The target is alpha-1,3-mannosyl-glycoprotein 4-beta-N-acetylglucosaminyltransferase B-like, from Amniota.

Target sequence: MLHKPHVNPPAKVTTSLRIFQDYTLEKVYEGIDCFWAFSPVAGDYILFTFSQPLKAEGYLFRSGNMEHPGDKLYNTTVEVLPAVETELLKDAIGQGDKVNYQTTKDGYLKIGTFDNGIAEDIISPSVGKIQAIRLSIHSNSSVWALLSEIFIKTS

Starting nanobody, numbered sequentially along the chain: DVQLVESGGGLVQAGGSLRLSCAASGFTFSTYAMYWGRQAPGKGREWVSGISRLGESKAYASSVKGRFTISRDNAKNTLYLQMNNLKPEDTALYYCVKDRVRRVTDNGIEEEDDYWGQGTQVTVSS

A model of the two together, with the target as the first chain:
């Protein structure tokens, strides 16, 4: 595939979605194959819990692929869980950009959303180290969900 | 009462075609994903092909991809399986299945069981 594939940081991957066959999250996280699940319902999630808190600079999540371009994630937010020592900076203004991330009831910061099947952005340095990234699905879907690329940029 | 009535099975020569139908009643057909399963003699049940509630997502087991086509007509409450280029290993009892429903509640994920019809026999001779 690529000459030098990206390696995502070590993480435990979990989901509430019903996985189709063996198209697991581990496979897409490792860049081996896609993740593919039956239609999401509101409240479904995909969770990447890092082995140790880390500073992430950005992310790319791509849903759908060439064979199944309509199996996208819709109405889905990208959220991060700051490590405990950085929670006091939840309202901090980010360096270079003013960023006031909305906080969920369970302490995640909403840092992005899927648009046309893709979620991609930088992560403000003011977030500091994070323990986890969560994709939160807010509505029922009439299509299945296929995640084709995960790229978490560190350092 | 949920009812799934499969039809269209039969005896066919290898390379032939069959179209299976499944008439659904007793539930709101258009709100459920559906799939076809099959069970060959002496083997366990095998997932064959599935379709999302509006027909926008479809998937096939690797053994049937390119030969079978799943479709649905929500106005007629009917699920279909077009089977082309049939092989002896396709011989099985074919089941129409109403997929389980999942919902996220304050107490976690709740799932209903899927519901299987009685099946229709497909026999492919050499």
């Amino acid at each position: 595939m690529l000459h030098k594939p990206h390696v995502n940081p070590p993480a435990k991957v979990t989901t509430s979605l019903r996985i189709f066959q063996d198209y697991t999250l581990e496979k897409v996280y490792e860049g081996i194959d896609c993740f593919w699940a039956f239609s999401p319902v509101a409240g479904d999630y995909i969770l990447f819990t890092f082995s140790q808190p880390l500073k992430a600079e950005g992310y790319l999540f791509r849903s759908g692929n060439m064979e199944h371009p309509g199996d996208k994630l819709y109405n889905t937010t990208v959220e991060v869980l700051p490590a405990v020592e950085t929670e006091l900076l939840k309202d901090a203004i980010g360096q270079g950009d003013k960023v006031n991330y909305q906080t969920t009831k369970d302490g995640y910061l909403k840092i992005g959303t899927f648009d046309n099947g893709i979620a991609e952005d930088i992560i403000s340095p003011s977030v500091g180290k994070i323990q986890a990234i969560r994709l939160s699905i807010h509505s029922n879907s009439s299509v299945w969900a296929l995640l084709s690329e995960i790229f978490i940029k560190t350092s | 009462d949920v009812q799934l009535v499969e039809s269209g099975g039969g005896l066919v020569q290898a390379g032939g075609s069959l179209r299976l139908s499944c008439a659904a009643s007793g539930f709101t057909f258009s709100t459920y994903a559906m799939y076809w399963g099959r069970q060959a003699p002496g083997k366990g049940r095998e997932w064959v092909s599935g379709i999302s509630r509006l027909g926008e997502s479809k998937a096939y087991a690797s053994s049937v991809k390119g030969r079978f086509t799943i479709s649905r007509d929500n106005a007629k409450n009917t699920l279909y399986l077009q089977m082309n280029n049939l092989k002896p290993e396709d011989t099985a009892l074919y089941y129409c299945v109403k997929d389980r429903v999942r919902r996220v509640t304050d107490n976690g994920i709740e799932e209903e069981d899927d519901y299987w019809g009685q099946g229709t026999q497909v026999t492919v001779s050499s």

All structures and binding effects described here are computed predictions, not measurements.

The first candidate carries Asp99Gly in CDR3, and its predicted affinity declines relative to the starting design, which serves as the reference. The binder's Asp99 forms a salt bridge with the target's Arg18. Glycine has no side chain to pair with that positive charge, and it also makes the loop more flexible. The candidate has no reliably modelled pose, so the missing bridge is a likely explanation rather than an observed one. The reference keeps Asp99.

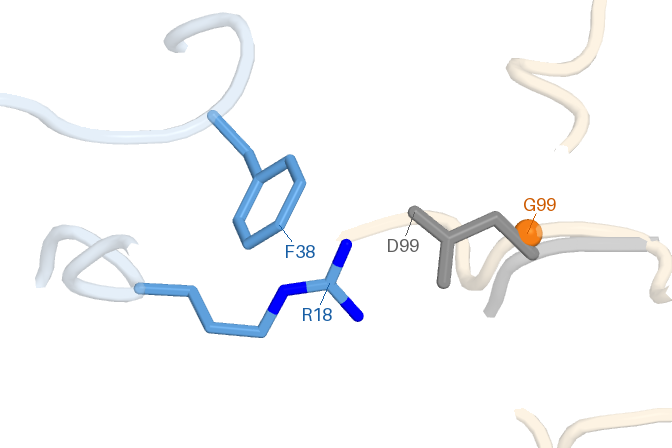
Asp99Gly laid onto the reference pose near the target's Arg18 and Phe38, with the old side chain in gray, the new residue in orange and target residues in blue. Dashes in these pictures mark polar contacts in a single prediction; the discussion ignores those that don't recur across predictions.

The Arg53Tyr + Leu54Ile + Ser57Gln change in CDR2 seems to hurt predicted binding. In the reference, Arg53 and Leu54 both rest against the target's Ser142. Ser57 makes hydrogen bonds to the target's Asp71 and to the backbone of Trp144, and also packs against that tryptophan. Glutamine can form hydrogen bonds too, but its polar group sits farther from the backbone and may overshoot these partners. With three replacements and an uncertain pose, none can be singled out, and all are dropped.

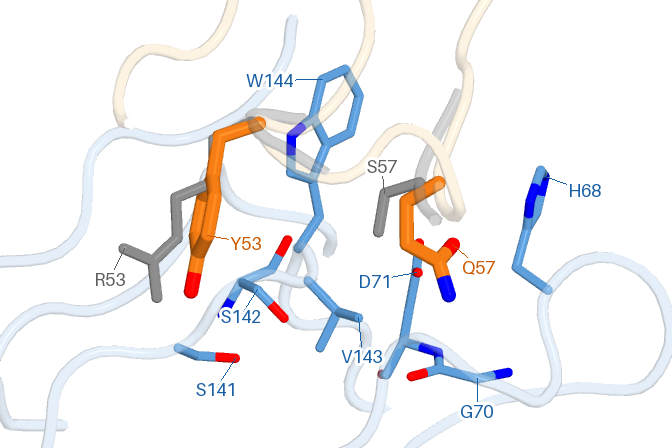
Ser57Gln and Arg53Tyr laid onto the reference pose, with the target's His68, Asp71, Ser142 and Trp144 among the residues drawn.

Applied to the reference, Ser57Ala is predicted to disfavor binding. Alanine is essentially serine without the hydroxyl, so this candidate separates polarity from size. It should fit in the same space, but its side chain cannot hydrogen bond to the target's Asp71 or the Trp144 backbone. No dependable pose emerges, which suggests that being small is not enough at this CDR2 position. Ser57 stays.

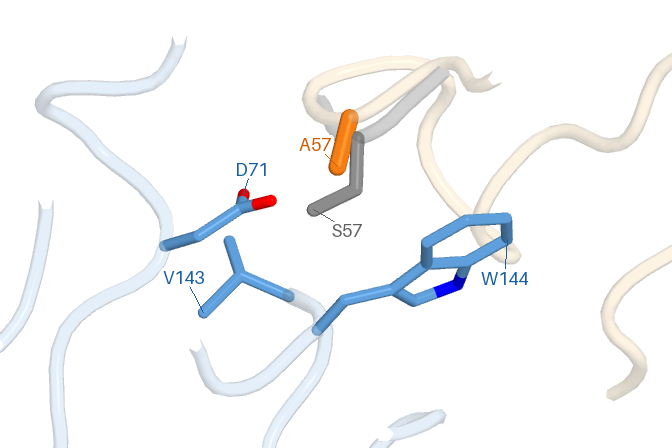
Ser57Ala laid onto the reference pose beside the target's Asp71, Val143 and Trp144.

With Leu54Gln + Asp99Trp + Arg103Met, the binder likely ranks below the reference. Leu54 in CDR2 normally leans on the target's Ser142, while in CDR3 Asp99 pairs with the target's Arg18 and Arg103 only grazes its Val41. The candidate cannot be placed with confidence. Removing the acid at 99 is a plausible cause, given the glycine result, but the other two replacements may contribute. The reference is unchanged.

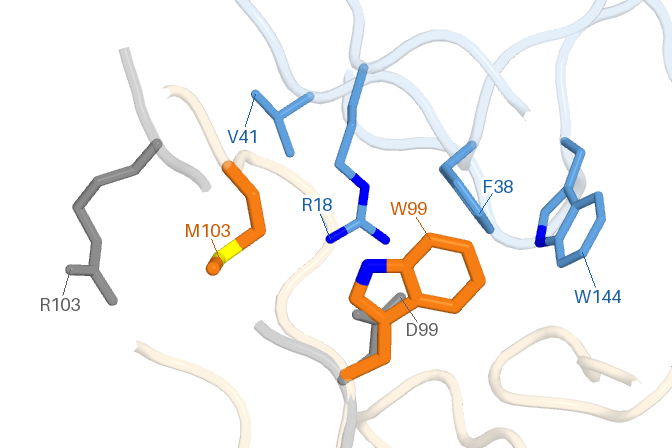
Asp99Trp and Arg103Met laid onto the reference pose near the target's Arg18, Phe38, Val41 and Trp144.

For the Glu56Arg candidate, the predicted affinity falls. Glu56, in CDR2, hydrogen bonds to the target's Ser142 and lies against its Val143. Arginine could still offer a long stem for packing, but it reverses the charge and replaces a hydrogen bond acceptor with donors. That may suit Ser142 poorly, although the pose is too uncertain to show it. Glu56 is retained.

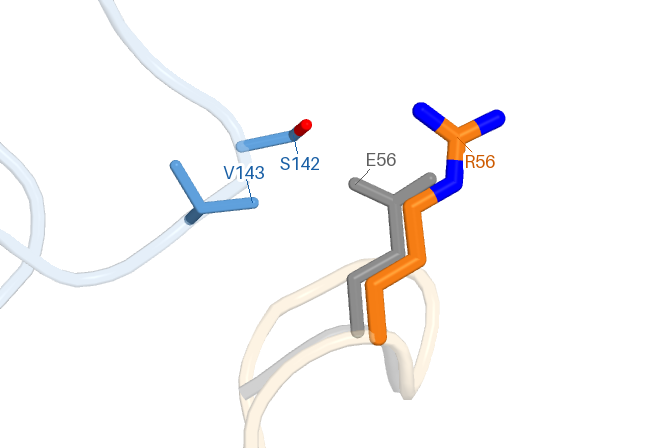
Glu56Arg laid onto the reference pose next to the target's Ser142 and Val143.

The Asp99Tyr change appears to weaken binding in the prediction. An aromatic ring can stack against an arginine, so tyrosine is a chemically reasonable partner for the target's Arg18. Here, however, the binder loses its well-defined pose. Since glycine and tyrosine both do worse despite their very different sizes, the simplest inference is that the negative charge matters. The reference still has Asp99.

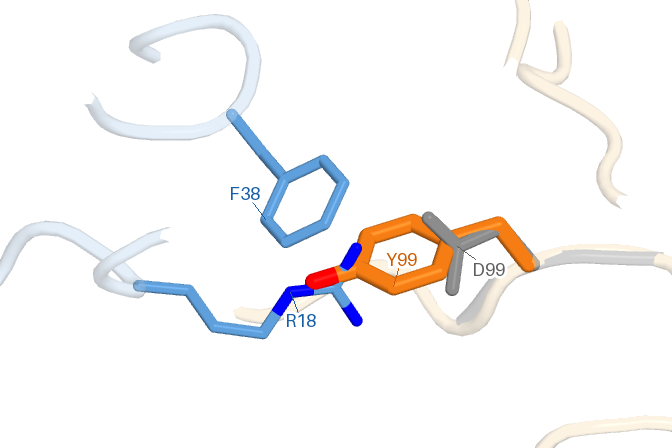
Asp99Tyr laid onto the reference pose near the target's Arg18 and Phe38.

Introduced into the reference, Arg53Phe favors modelled binding. Arg53 touches the target's Ser142 without forming a salt bridge, whereas Phe53 packs against both Ser141 and Ser142. A flat, fairly rigid ring may cover this stretch of loop better than a flexible side chain whose charge has no partner. The earlier tyrosine at this CDR2 position came with two other replacements, so it does not argue against an aromatic residue here. This candidate becomes the reference.

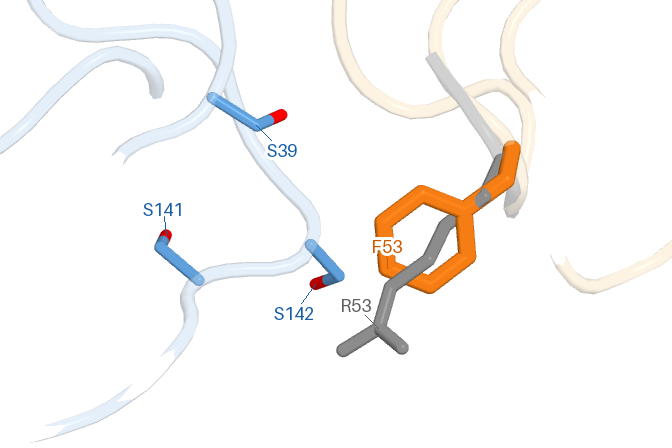
Arg53Phe with the target's Ser39, Ser141 and Ser142.

With Glu56Asn + Lys58Ile + Ala59Tyr, the binder is expected to rank far below the new reference. All three positions are in CDR2. Glu56 supplies its hydrogen bond to the target's Ser142, Lys58 brushes the target's Trp36, His68 and Trp144, and Ala59 nestles against Phe20, Trp36 and Trp144. Asparagine may be too short to reach Ser142, and tyrosine may be too large for the space among those rings. No trustworthy pose is available to separate these possibilities, and the set is discarded.

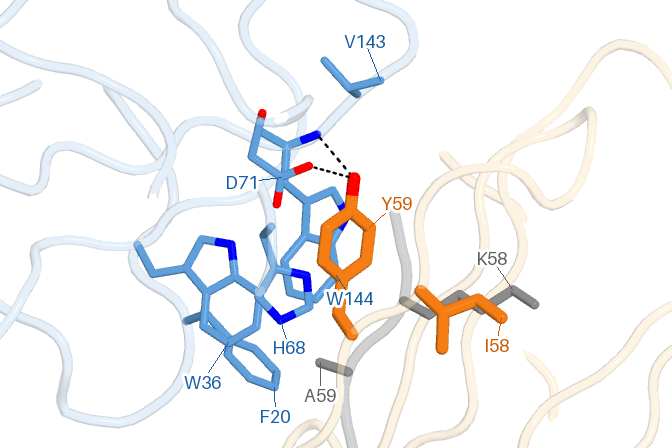
Ala59Tyr and Lys58Ile, with the target's Phe20, Trp36, His68 and Trp144 among the residues drawn.

For the Asp99Trp candidate, the computed affinity drops sharply. Tryptophan now appears on its own, showing that it needs no accompanying replacements to do harm in the prediction. It removes the charge that pairs with the target's Arg18 and adds the bulkiest side chain, and the pose again becomes uncertain. Neither aromatic residue appears able to substitute for the salt bridge, so Asp99 remains.

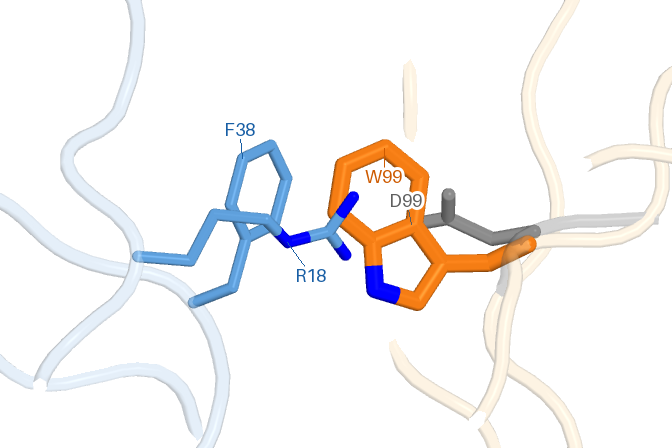
Asp99Trp laid onto the reference pose near the target's Arg18 and Phe38.

The Val104Thr change in CDR3 seems to help predicted binding greatly. Val104 packs against the target's Gly43 and Asp44, while Thr104 instead hydrogen bonds to the backbone of the target's Ala42. Threonine has nearly the shape of valine, with a hydroxyl in place of one methyl group, which plausibly suits a loop with exposed polar backbone. The binder's Ile109 also gains contact with the target's Val41 and Asp44, so the benefit may involve a wider settling of CDR3. The reference now carries Phe53 and Thr104.

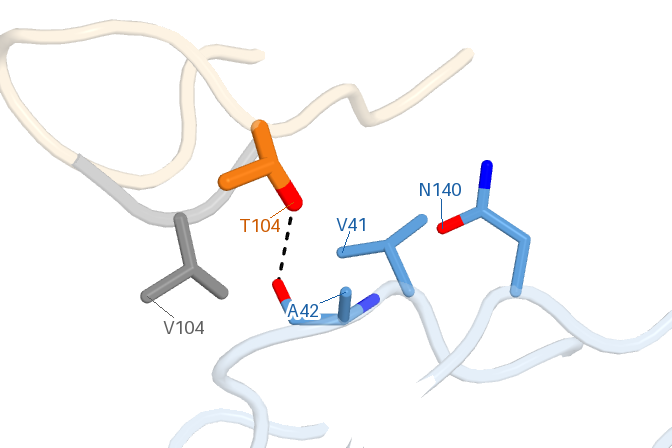
Val104Thr near the target's Val41, Ala42 and Asn140, with the previous binder laid onto the new pose.

Applied to this reference, Glu56Lys strongly disfavors binding in the model. Lys56 still packs against the target's Val143, but the hydrogen bond to Ser142 disappears and the binder shifts on the target. Together with the arginine result, this suggests that the stem of the side chain is insufficient, and that the position depends on an acidic tip that can accept a hydrogen bond. Glu56 is kept.

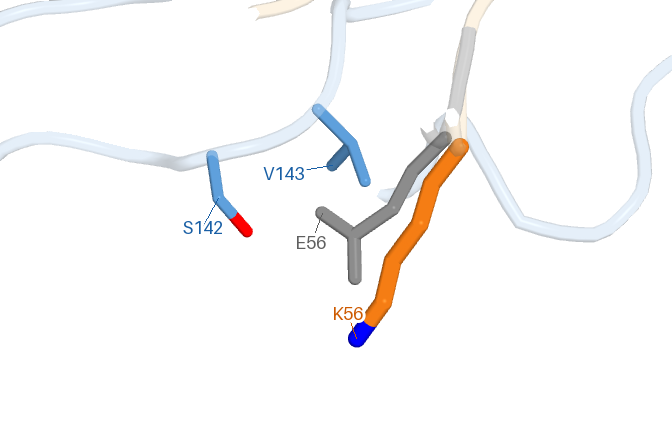
Glu56Lys beside the target's Ser142 and Val143.

With Ala59Trp, the binder likely falls well below the reference. The methyl group of Ala59 already touches the target's Phe20, Trp36 and Trp144. An aromatic patch may look like an invitation to add another ring, but when alanine reaches its walls there is probably little room left. The candidate has no convincing pose, consistent with crowding and with the earlier candidate containing Tyr59. Alanine stays.

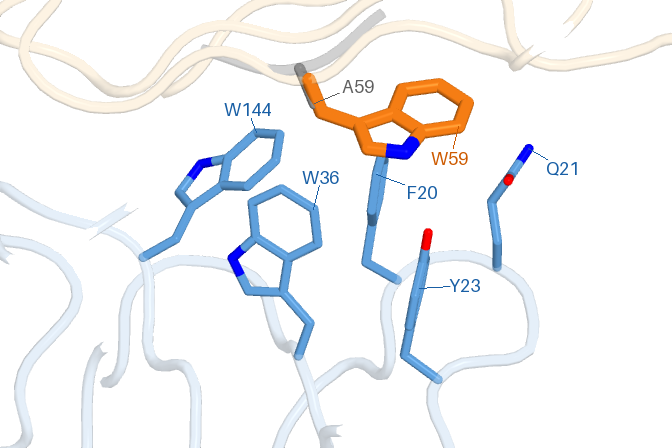
Ala59Trp among the target's Phe20, Gln21, Tyr23, Trp36 and Trp144.

For the Glu112Asp candidate, the predicted affinity holds about steady. Neither residue makes a consistent contact with the target from this CDR3 position. The replacement preserves the charge and only shortens the side chain, so little change is to be expected. It is not carried forward.

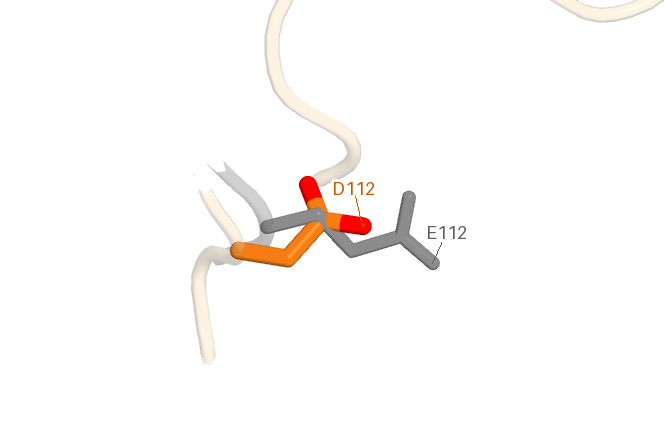
Glu112Asp, with no target residue close enough to be drawn.

The Arg102Ser + Ile109Asp + Glu111Asp change in CDR3 appears to improve modelled binding. In the reference, Arg102 forms a salt bridge with the target's Asp44, hydrogen bonds to the Ser16 backbone and packs against Val41. Ile109 touches the target's Val41 and Asp44, and Glu111 just reaches its Arg18. None of the three new residues keeps a steady contact. The binder's Thr104 also loses its hydrogen bond to the target's Ala42, and its Arg100 stops packing against Arg18.

In exchange, the binder's Tyr35 gains packing against the target's Phe38, its Lys65 against Glu67, and its Val101 against Arg18. CDR3 may be rearranging so that other parts of the binder sit better, but the contacts do not fully explain the gain, and no single replacement can be credited. All three enter the reference.

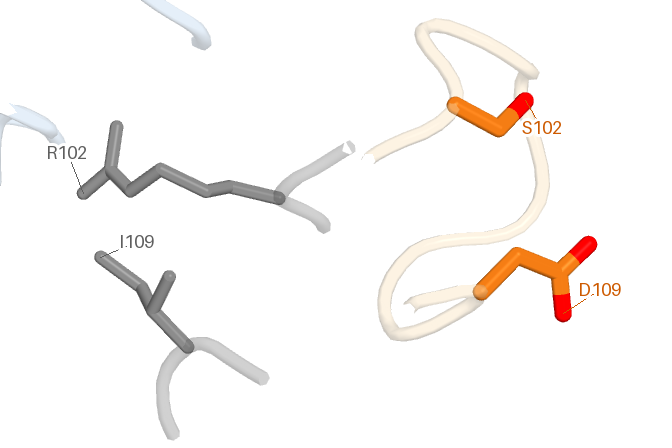
Arg102Ser and Ile109Asp, with the previous binder laid onto the new pose and no target residue close enough to be drawn.

Added to the reference, Arg103Asp is roughly neutral for predicted binding. At this stage Arg103, in CDR3, packs against the target's Ser39 and hydrogen bonds to its backbone. Asp103 only skims the target's Arg18, Phe38, Ser39, Val41 and Trp144. Meanwhile, the backbone of the binder's Thr104 gains a hydrogen bond to the target's Asn140, and the binder's Asp106 meets Val41 while coming near the like-charged Asp44. These gains and losses may cancel out. The reference keeps Arg103.

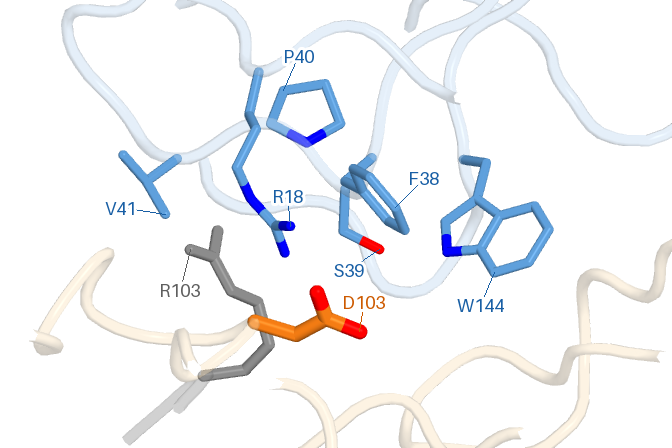
Arg103Asp with the target's Arg18, Phe38, Ser39, Pro40, Val41 and Trp144.

With Ser57Gly, the binder is predicted to rank far below the reference. Glycine removes the side chain that engages the target's Asp71 and Trp144, and it may loosen CDR2 as well. The pose is no longer dependable. Alanine and glycine both lack the hydroxyl and both fare worse, supporting the inference that its hydrogen bonds help anchor the loop. Ser57 is retained.

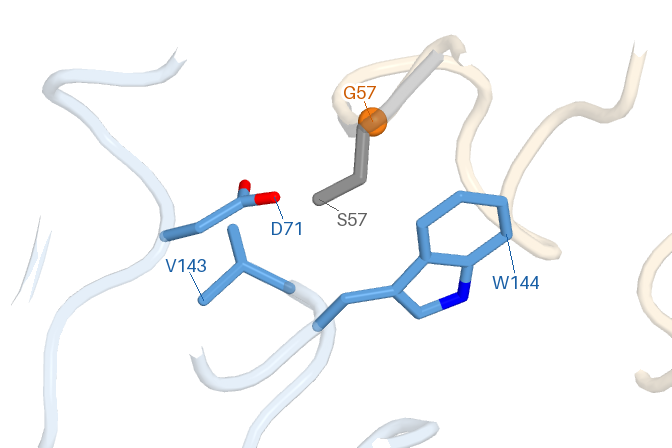
Ser57Gly laid onto the reference pose beside the target's Asp71, Val143 and Trp144.

The best design overall carries Arg53Phe + Arg102Ser + Val104Thr + Ile109Asp + Glu111Asp. It is predicted to bind far better than the starting nanobody, and its interface is modelled with confidence.

Final sequence: DVQLVESGGGLVQAGGSLRLSCAASGFTFSTYAMYWGRQAPGKGREWVSGISFLGESKAYASSVKGRFTISRDNAKNTLYLQMNNLKPEDTALYYCVKDRVSRTTDNGDEDEDDYWGQGTQVTVSS

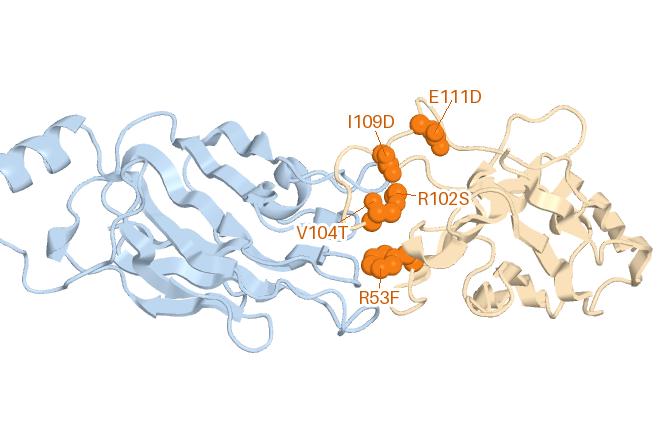
The whole final complex, with the target in pale blue, the binder in pale orange and the side chains that differ from the start as orange spheres.

Against this target, the predictions favor a closely fitted CDR2 and an acidic partner for Arg18. The binder positions that appear to carry the interface are Glu56, with its hydrogen bond to the target's Ser142; Ser57, with a small hydroxyl side chain for Asp71 and the Trp144 backbone; Ala59, small enough to sit against Phe20, Trp36 and Trp144; and Asp99, paired with Arg18. Phenylalanine is preferred to arginine at 53, against the target's Ser142. The binder's Tyr35, Trp47 and Lys65 add contacts with Phe38, Phe20 and Glu67 respectively, though none is tested by replacement.

Beyond Asp99, CDR3 looks more adaptable. The predictions favor threonine over valine at 104, although its hydrogen bond to the target's Ala42 does not persist, and they favor Ser102, Asp109 and Asp111 as a group. The changes to avoid are a positive charge at 56, loss of the hydroxyl at 57, a bulky ring at 59 and loss of the acid at 99.